# Reading a nanobody interface with Ycf34

How does one binder meet both a helix bearing charged and polar groups and a set of strands with oily side chains? Polar groups need partners when they leave water, while nonpolar ones need a close fit. That is the problem at this site on Ycf34, a bacterial iron-sulfur protein.

Target sequence: MCICVDCRWVDRCQAYHAVERQHGVDHLSDVPDFEPRSPRIHVSVMDLPGGGAGIEWDVRACSSFTPDPGRWGRLRPGQAVPD

Starting nanobody: DVQLVESGGGLVQAGGSLRLSCAASGFTIGEYPMYWGRQAPGKGREWVSGIIMPPRYMAYASSVKGRFTISRDNAKNTLYLQMNNLKPEDTALYYCVKEEHPYGKDSKGKEYDIYWGQGTQVTVSS

A model of the two together, with the target as the first chain:
Amino acid sequence: MCICVDCRWVDRCQAYHAVERQHGVDHLSDVPDFEPRSPRIHVSVMDLPGGGAGIEWDVRACSSFTPDPGRWGRLRPGQAVPD
Amino acid sequence: DVQLVESGGGLVQAGGSLRLSCAASGFTIGEYPMYWGRQAPGKGREWVSGIIMPPRYMAYASSVKGRFTISRDNAKNTLYLQMNNLKPEDTALYYCVKEEHPYGKDSKGKEYDIYWGQGTQVTVSS
Repeated sequence: MCICVDCRWVDRCQAYHAVERQHGVDHLSDVPDFEPRSPRIHVSVMDLPGGGAGIEWDVRACSSFTPDPGRWGRLRPGQAVPD
Repeated sequence: DVQLVESGGGLVQAGGSLRLSCAASGFTIGEYPMYWGRQAPGKGREWVSGIIMPPRYMAYASSVKGRFTISRDNAKNTLYLQMNNLKPEDTALYYCVKEEHPYGKDSKGKEYDIYWGQGTQVTVSS
């Protein structure tokens, strides 16, 4: 679960934009202009059907995290917050 | 055709160093997230390091942070892993790993399809 959904920067953050891409989630912005200082990622390696391996990651801590609880939901009313 | 060819593995004593190389062809490495993964005998694959966000965010597994350094040379289309202060638990087959889609491209659905090379063996003796 990515902490960025409750961050003031979520719709401008280059790290969250990369999380959206990696997770196949629609971008909040096509042109993120905020570079976070020290996003800390968590990486999972998982087996795929057919014998390959996949990689999934999200941000679990970040030095630039600025709390704005519920910000993602306010930007996309009526939509479920992405995991 | 995408190809990833790892090299630079070998036998080294604990405390030693190795530099792994991954020669890439069929794509431009500077446009894609690139990783190193490894698989120790009898274990599942694990992620070791990556260059995962534009322009150059490098991330490391906790077990190697401070000892390993990922880098790339876009002119040579080559990814590197400098491994210092090697330990017996670093013994593994090391893989170069490419994500399917380049930086900045939208993805439809989850991105599980990634390309693993054939691997280069690193053996660290005590």

Every structure and binding outcome here is computed, and none is measured. Residues are numbered sequentially along each chain, without an antibody numbering scheme. Each step mutates the working design, the best nanobody so far, in its binding loops (CDR1, CDR2 and CDR3).

## The loops facing the target's helix

The first step combines I52L, M53V and Y103G. In CDR2, Ile52 rests against the target's Ile41 and Trp57, and Met53 against the target's Ala15, Ala18 and Trp57. Tyr103 in CDR3 just grazes the target's Arg21. If these mutations were the only differences, would predicted binding remain the same?

No, it would decrease, and the starting nanobody stays. No reliable placement emerges for the variant. Reshaping neighbouring nonpolar side chains may spoil their fit, but no single mutation can be blamed.

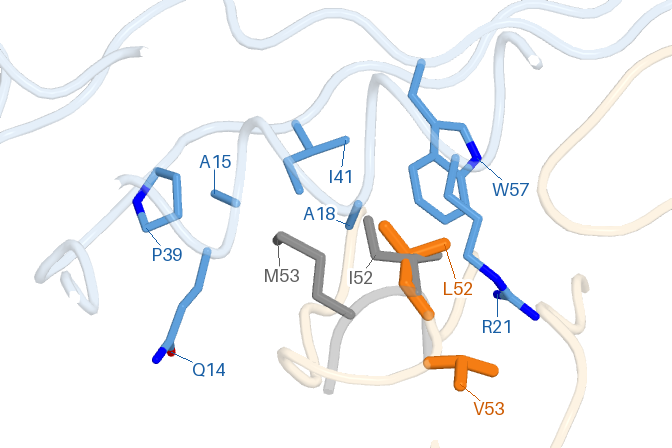
I52L and M53V near the target's Ala15, Ala18, Ile41 and Trp57, with old side chains gray, new ones orange and target residues blue. Each close-up shows one of several predicted models, with close polar atoms joined by dashes; some don't hold up in repeat predictions, and the text doesn't count them.

Pro33 in CDR1 lies against the target's Arg21. Does P33D make a better binder, a worse binder or an equivalent one?

A better binder, by prediction, and P33D is carried forward. Asp33 forms a salt bridge with that arginine, the nanobody shifts, and its Glu99 gains a hydrogen bond to the target's Gln22. This mutation comes alone, and the likely reason for its effect is that a positive charge now has a negative partner where proline offered only carbon.

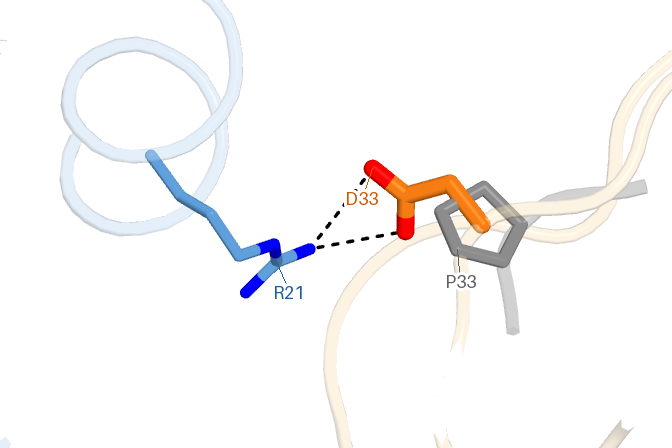
P33D beside the target's Arg21.

Next come M53L, R56K and E100R. The binder's Met53 now touches the target's Ala15 and Ala18, while its own Arg56 and Glu100 have no lasting partners. Is this variant expected to bind less or more avidly than the working design?

About equally avidly in the prediction, so it is set aside. Leu53 covers the same alanines, Lys56 forms a salt bridge with the target's Glu35, and Arg100 stays unengaged. The nanobody shifts and loses its hydrogen bond from Glu99 to the target's Gln22, so gains and losses may cancel.

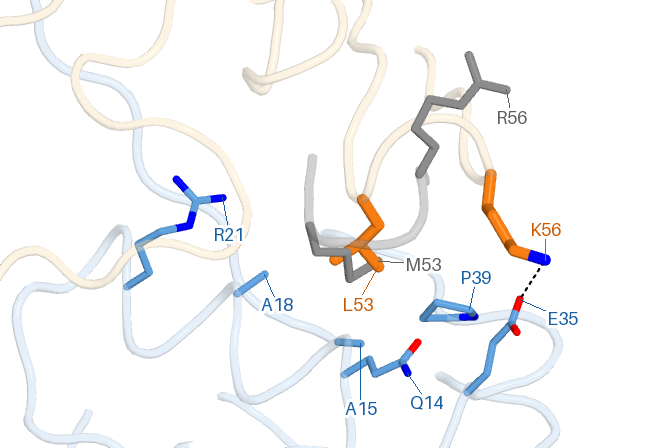
M53L and R56K near the target's Ala15, Ala18 and Glu35.

## The target's strands and adjoining loops

Consider I52L, K105Q and Y112N. The binder's Ile52 leans on the target's Trp57, and Lys105 has no regular contact. Tyr112 in CDR3 lies against the target's Leu48 and hydrogen-bonds to the backbone of neighbouring Pro49. How would you summarise the consequence for binding?

Predicted binding is greatly reduced, and the mutations are dropped. There is no dependable complex to inspect. Asparagine may be too short to replace the tyrosine, and I52L again appears in a losing combination.

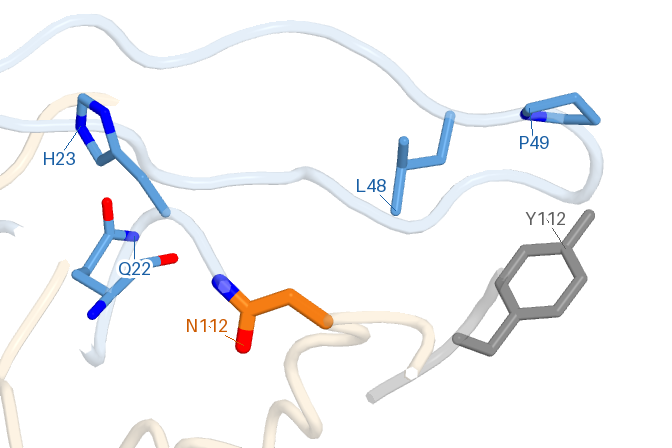
Y112N near the target's Leu48 and Pro49, with the variant laid onto the earlier design's pose.

D33E, P55K and Y57V each replace an interface residue. The binder's Asp33 pairs with the target's Arg21, Pro55 touches the target's Glu35, and Tyr57 both covers the target's Pro39 and hydrogen-bonds to its backbone. Is this variant going to bind worse?

Yes, it is predicted to, and the working design stands. Glu33 keeps the salt bridge, but Lys55 finds no steady partner, and Val57 touches the target's Pro39 without the hydrogen bond. The CDR2 losses are a plausible cause, though the longer acid could also contribute.

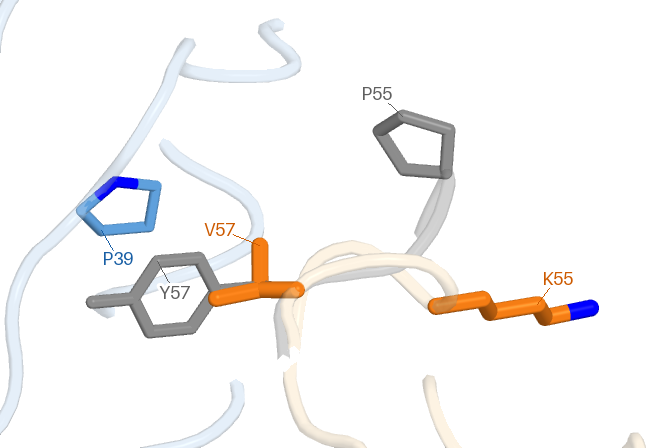
Y57V and P55K with the target's Pro39, the old binder laid onto the new pose.

Now take Y57F, H101L and I114R. The binder's Tyr57 holds the target's Pro39 as before. In CDR3, His101 lies along the target's Arg21, and Ile114 against the target's Gly54 and Ile55. Is this variant predicted to be an improvement?

No, it is a long way backward and is discarded. Its position on the target is uncertain. Putting charged arginine against a nonpolar patch could be costly, although the other mutations also remove polar groups.

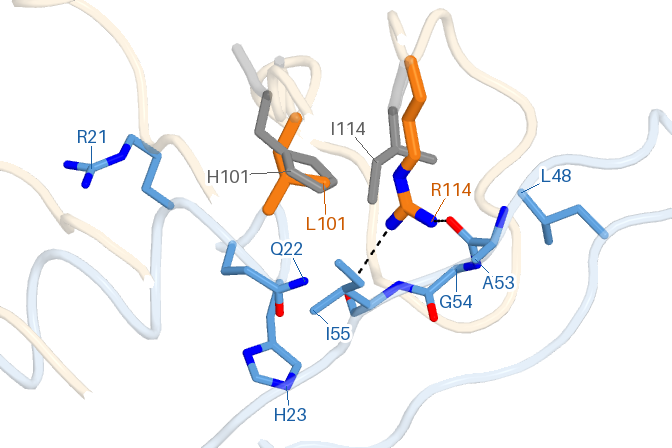
I114R and H101L near the target's Arg21, Gly54 and Ile55.

## CDR3 by the helix and CDR2 by the target's Pro39

The binder's Tyr103 only brushes the target's Arg21. If Y103P were the only difference from the working design, would binding remain the same?

Yes, it is predicted to stay about the same, and tyrosine is retained. Pro103 makes no lasting contact, which suggests that the ring contributes little in this design.

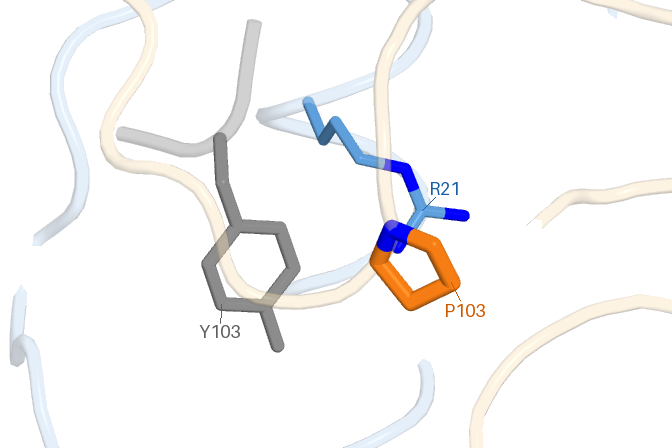
Y103P near the target's Arg21, with the old binder laid onto the new pose.

Another step joins R56K, Y57M and E100R. The binder's Arg56 and Glu100 lack steady partners, while Tyr57 has its packing and hydrogen bond at the target's Pro39. Would you rate the result better, worse or equivalent?

Better, according to the prediction, and all three mutations enter the working design. Met57 lies against the target's Pro39 without the hydrogen bond, Lys56 has no regular contact, and Arg100 skims the target's Gln22. These contacts do not explain the gain.

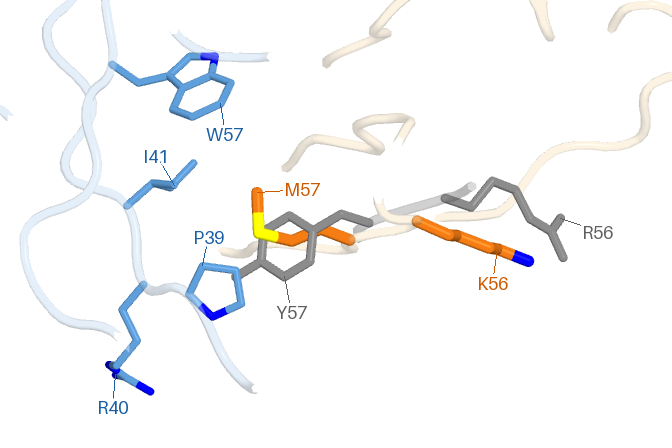
Y57M and R56K near the target's Pro39, Arg40, Ile41 and Trp57.

M57Y puts tyrosine back where the binder's Met57 touches the target's Pro39. Should this variant bind less or more avidly?

About equally avidly, as computed, so Met57 stays. Tyr57 covers the same proline. Elsewhere, the binder's Glu99 meets the target's Gln22 and Arg100 hydrogen-bonds to that residue's backbone. The binder's Pro55 leaves the target's Ala15, and its Lys65 moves away from the like-charged target Arg40. Since reversal changes little, the preceding gain probably owes more to R56K, E100R or both, although that pair brings no net benefit alongside M53L.

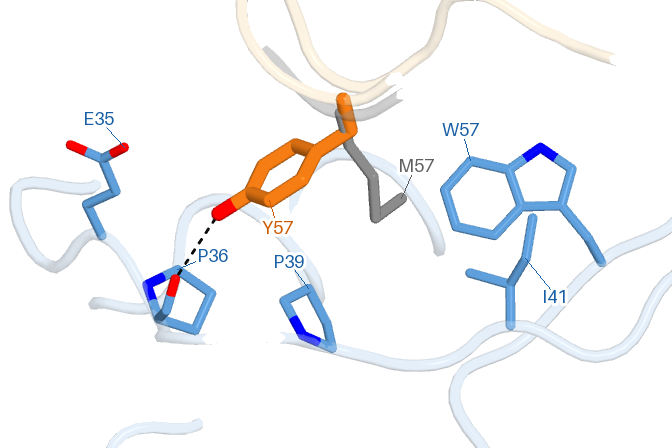
M57Y near the target's Pro36, Pro39 and Ile41.

## Across the face, from the strands to the helix

Consider Y35A, V97F and I114L, all near the target's Ile55. The binder's Tyr35 and Ile114 press against it, while Val97 scarcely reaches it. Tyr35 also hydrogen-bonds to the target's Trp57. What is the consequence for binding?

Predicted binding is sharply reduced, and none of the mutations is kept. The variant settles into no trustworthy arrangement. Removing one ring, adding another and moving a branch may disrupt a closely fitted cluster, but this step cannot separate those effects.

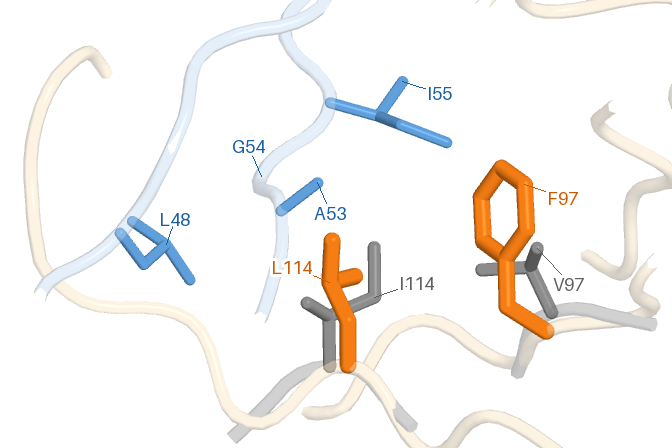
I114L and V97F near the target's Gly54 and Ile55, with the variant laid onto the earlier design's pose.

A59F, E99N and P102E come next. The binder's Ala59 touches the target's Ile41, while Glu99 and Pro102 make only glancing contact with the target's Gln22 and Arg21, respectively. Is this variant going to bind worse?

No, about equally in the prediction, which leaves the working design unchanged. Phe59 spans the target's Pro39 and Ile41, Asn99 still grazes the target's Gln22, and Glu102 has no steady partner. As the nanobody shifts, its Met57 replaces Pro55 against the target's Ala15, and its Tyr112 touches and hydrogen-bonds to the target's Glu56. There seems to be room for a ring at position 59, but added contact need not mean added predicted affinity.

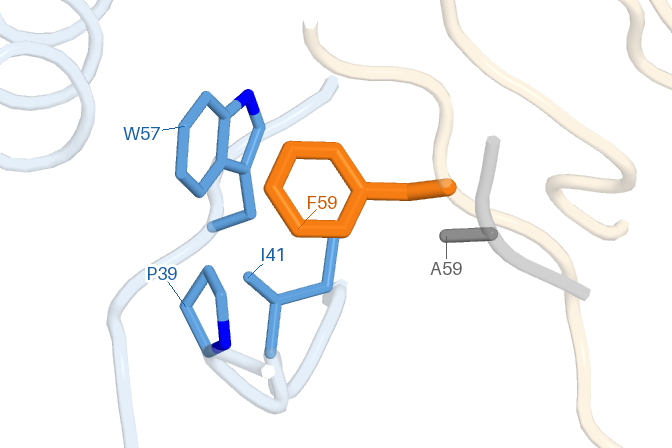
A59F near the target's Pro39, Ile41 and Trp57.

Now try D33G, E99K and P102V. The binder's Asp33 forms the salt bridge with the target's Arg21, Pro102 brushes the same arginine, and Glu99 brushes the target's Gln22. Would you expect an improvement on the working design?

No, the prediction is a large setback, and the variant is rejected. No convincing complex is found. Glycine cannot make the salt bridge, and Lys99 brings positive charge near the arginine, so poorer charge pairing is a reasonable inference.

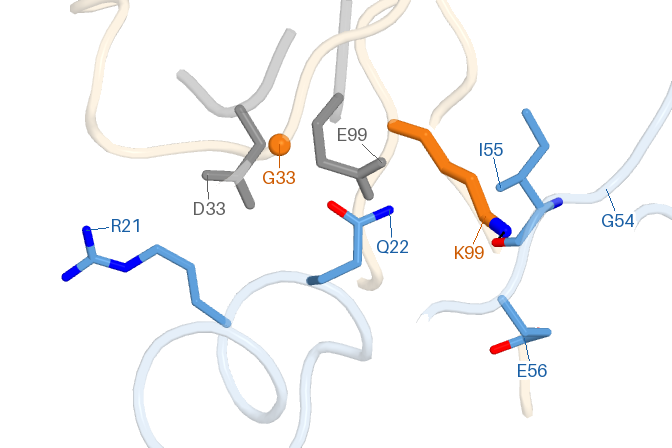
E99K and D33G near the target's Arg21 and Gln22.

The following step combines P55S, A59V and Y103W. The binder's Pro55 nestles among the target's Gln14, Ala15, Glu35 and Pro36. Its Ala59 meets the target's Ile41, and Tyr103 now rests on the target's Arg21. With only these differences, would binding remain the same?

No, it is predicted to decrease, and the mutations are left behind. Val59 still touches the target's Ile41, but Ser55 and Trp103 make no lasting contacts. The nanobody shifts, gaining some packing elsewhere while its Met53 loses a backbone hydrogen bond to the target's Arg21. Losing the proline's fit and rigidity may matter, as it may with P55K.

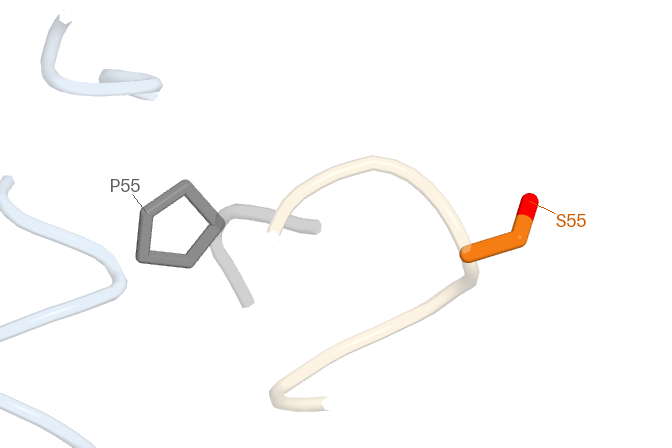
P55S with the old binder laid onto the new pose and no target residue close enough to be drawn.

Y35A now comes alone, replacing the CDR1 tyrosine that lies on the target's Ile55 and hydrogen-bonds to the target's Trp57. How would you sum up its effect?

Predicted binding is greatly reduced, so Tyr35 stays. Ala35 has no steady contact with the target, probably because a methyl group can replace neither the ring's surface nor the hydroxyl's bond. This mutation could account for the earlier loss with V97F and I114L, leaving their own effects unknown.

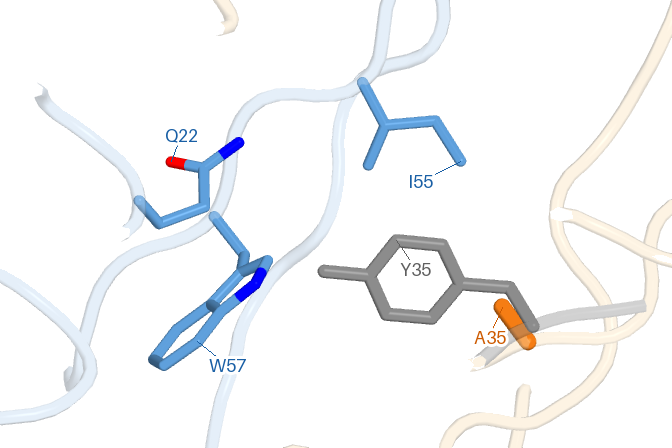
Y35A near the target's Gln22, Ile55 and Trp57.

## Around the target's Gln14 and Arg21

Take M53V, P54S and H101R. The binder's Met53 makes a backbone hydrogen bond to the target's Arg21, and His101 lies against that arginine. The binder's Pro54 only skims the target's Gln14, Ala18 and Arg21. Is this variant going to bind worse?

No, it is predicted to bind better and becomes the working design. Val53 has no regular contact, but Ser54 takes over the backbone bond to the target's Arg21 and hydrogen-bonds to the target's Gln14. Arg101 still lies against the target's Arg21 and bonds to the backbone of the target's Glu20 and Val25. A small hydroxyl and a long hydrogen-bond donor plausibly suit this polar region, though the credit cannot be divided among the mutations.

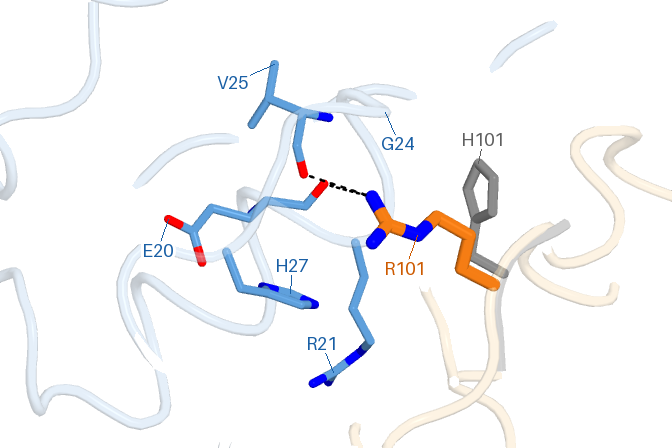
H101R near the target's Glu20, Arg21 and Val25.

Consider S54I, R100H and I114Y. The binder's Ser54 bonds to the target's Gln14 and Arg21, Arg100 grazes the target's Arg21 and Gln22, and Ile114 covers the target's Gly54 and Ile55. Is this variant predicted to improve on the working design?

No, it is a move backward and is not kept. Tyr114 preserves the packing and adds a hydrogen bond to the backbone of the target's Ile55. However, Ile54 merely rests on the target's Gln14, His100 has no steady partner, and the binder's Arg101 loses its hold on the target's Glu20 and Arg21. The losses along the helix may outweigh the new bond.

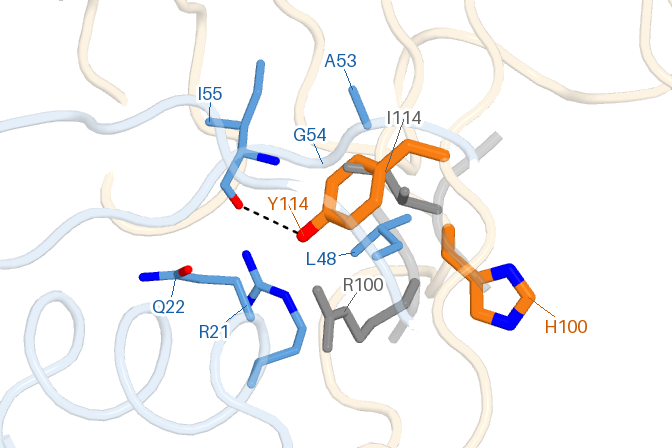
I114Y and R100H near the target's Arg21, Gln22, Gly54 and Ile55.

## The interface as a whole

The best design carries P33D, M53V, P54S, R56K, Y57M, E100R and H101R. It is predicted to bind far better than the starting nanobody, and its interface is modelled with confidence.

Final sequence: DVQLVESGGGLVQAGGSLRLSCAASGFTIGEYDMYWGRQAPGKGREWVSGIIVSPKMMAYASSVKGRFTISRDNAKNTLYLQMNNLKPEDTALYYCVKERRPYGKDSKGKEYDIYWGQGTQVTVSS

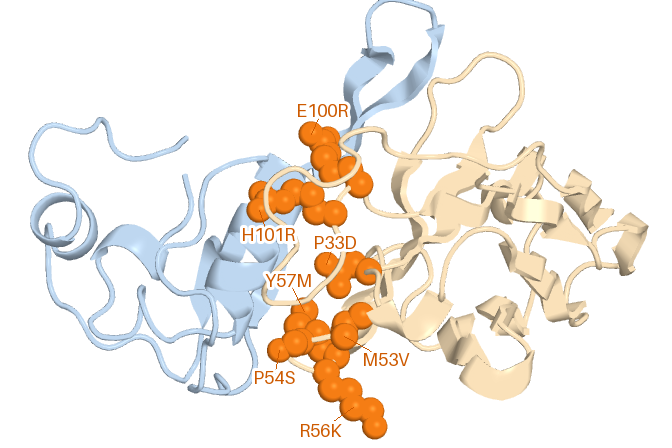
The whole final complex, with the target pale blue, the binder pale orange and side chains that differ from the start as orange spheres.

So what does Ycf34 want from a binder? Along its helix, the predictions favor polar partners. The clearest is the binder's Asp33, an acid facing the target's Arg21. Serine at binder position 54 and arginine at 101 add hydrogen bonds, though their support comes from a combined step, as does that for Lys56 and Arg100.

Across the strands, the predictions favor close packing, most clearly from the binder's Tyr35, whose ring and hydroxyl engage the target's Ile55 and Trp57. The binder's Ile52 and Ile114 extend this surface, as do its untested framework residues Trp47 and Trp116, while Pro55 fits beside the helix. Binder positions 57, 59 and 103 tolerate some variety.

The predictions argue against cutting Tyr35 back to alanine. Less directly, because those mutations come in groups, they also discourage replacing the binder's Ile52, Pro55 or Ile114, making position 54 bulky and nonpolar, or removing the negative charge that faces the target's Arg21.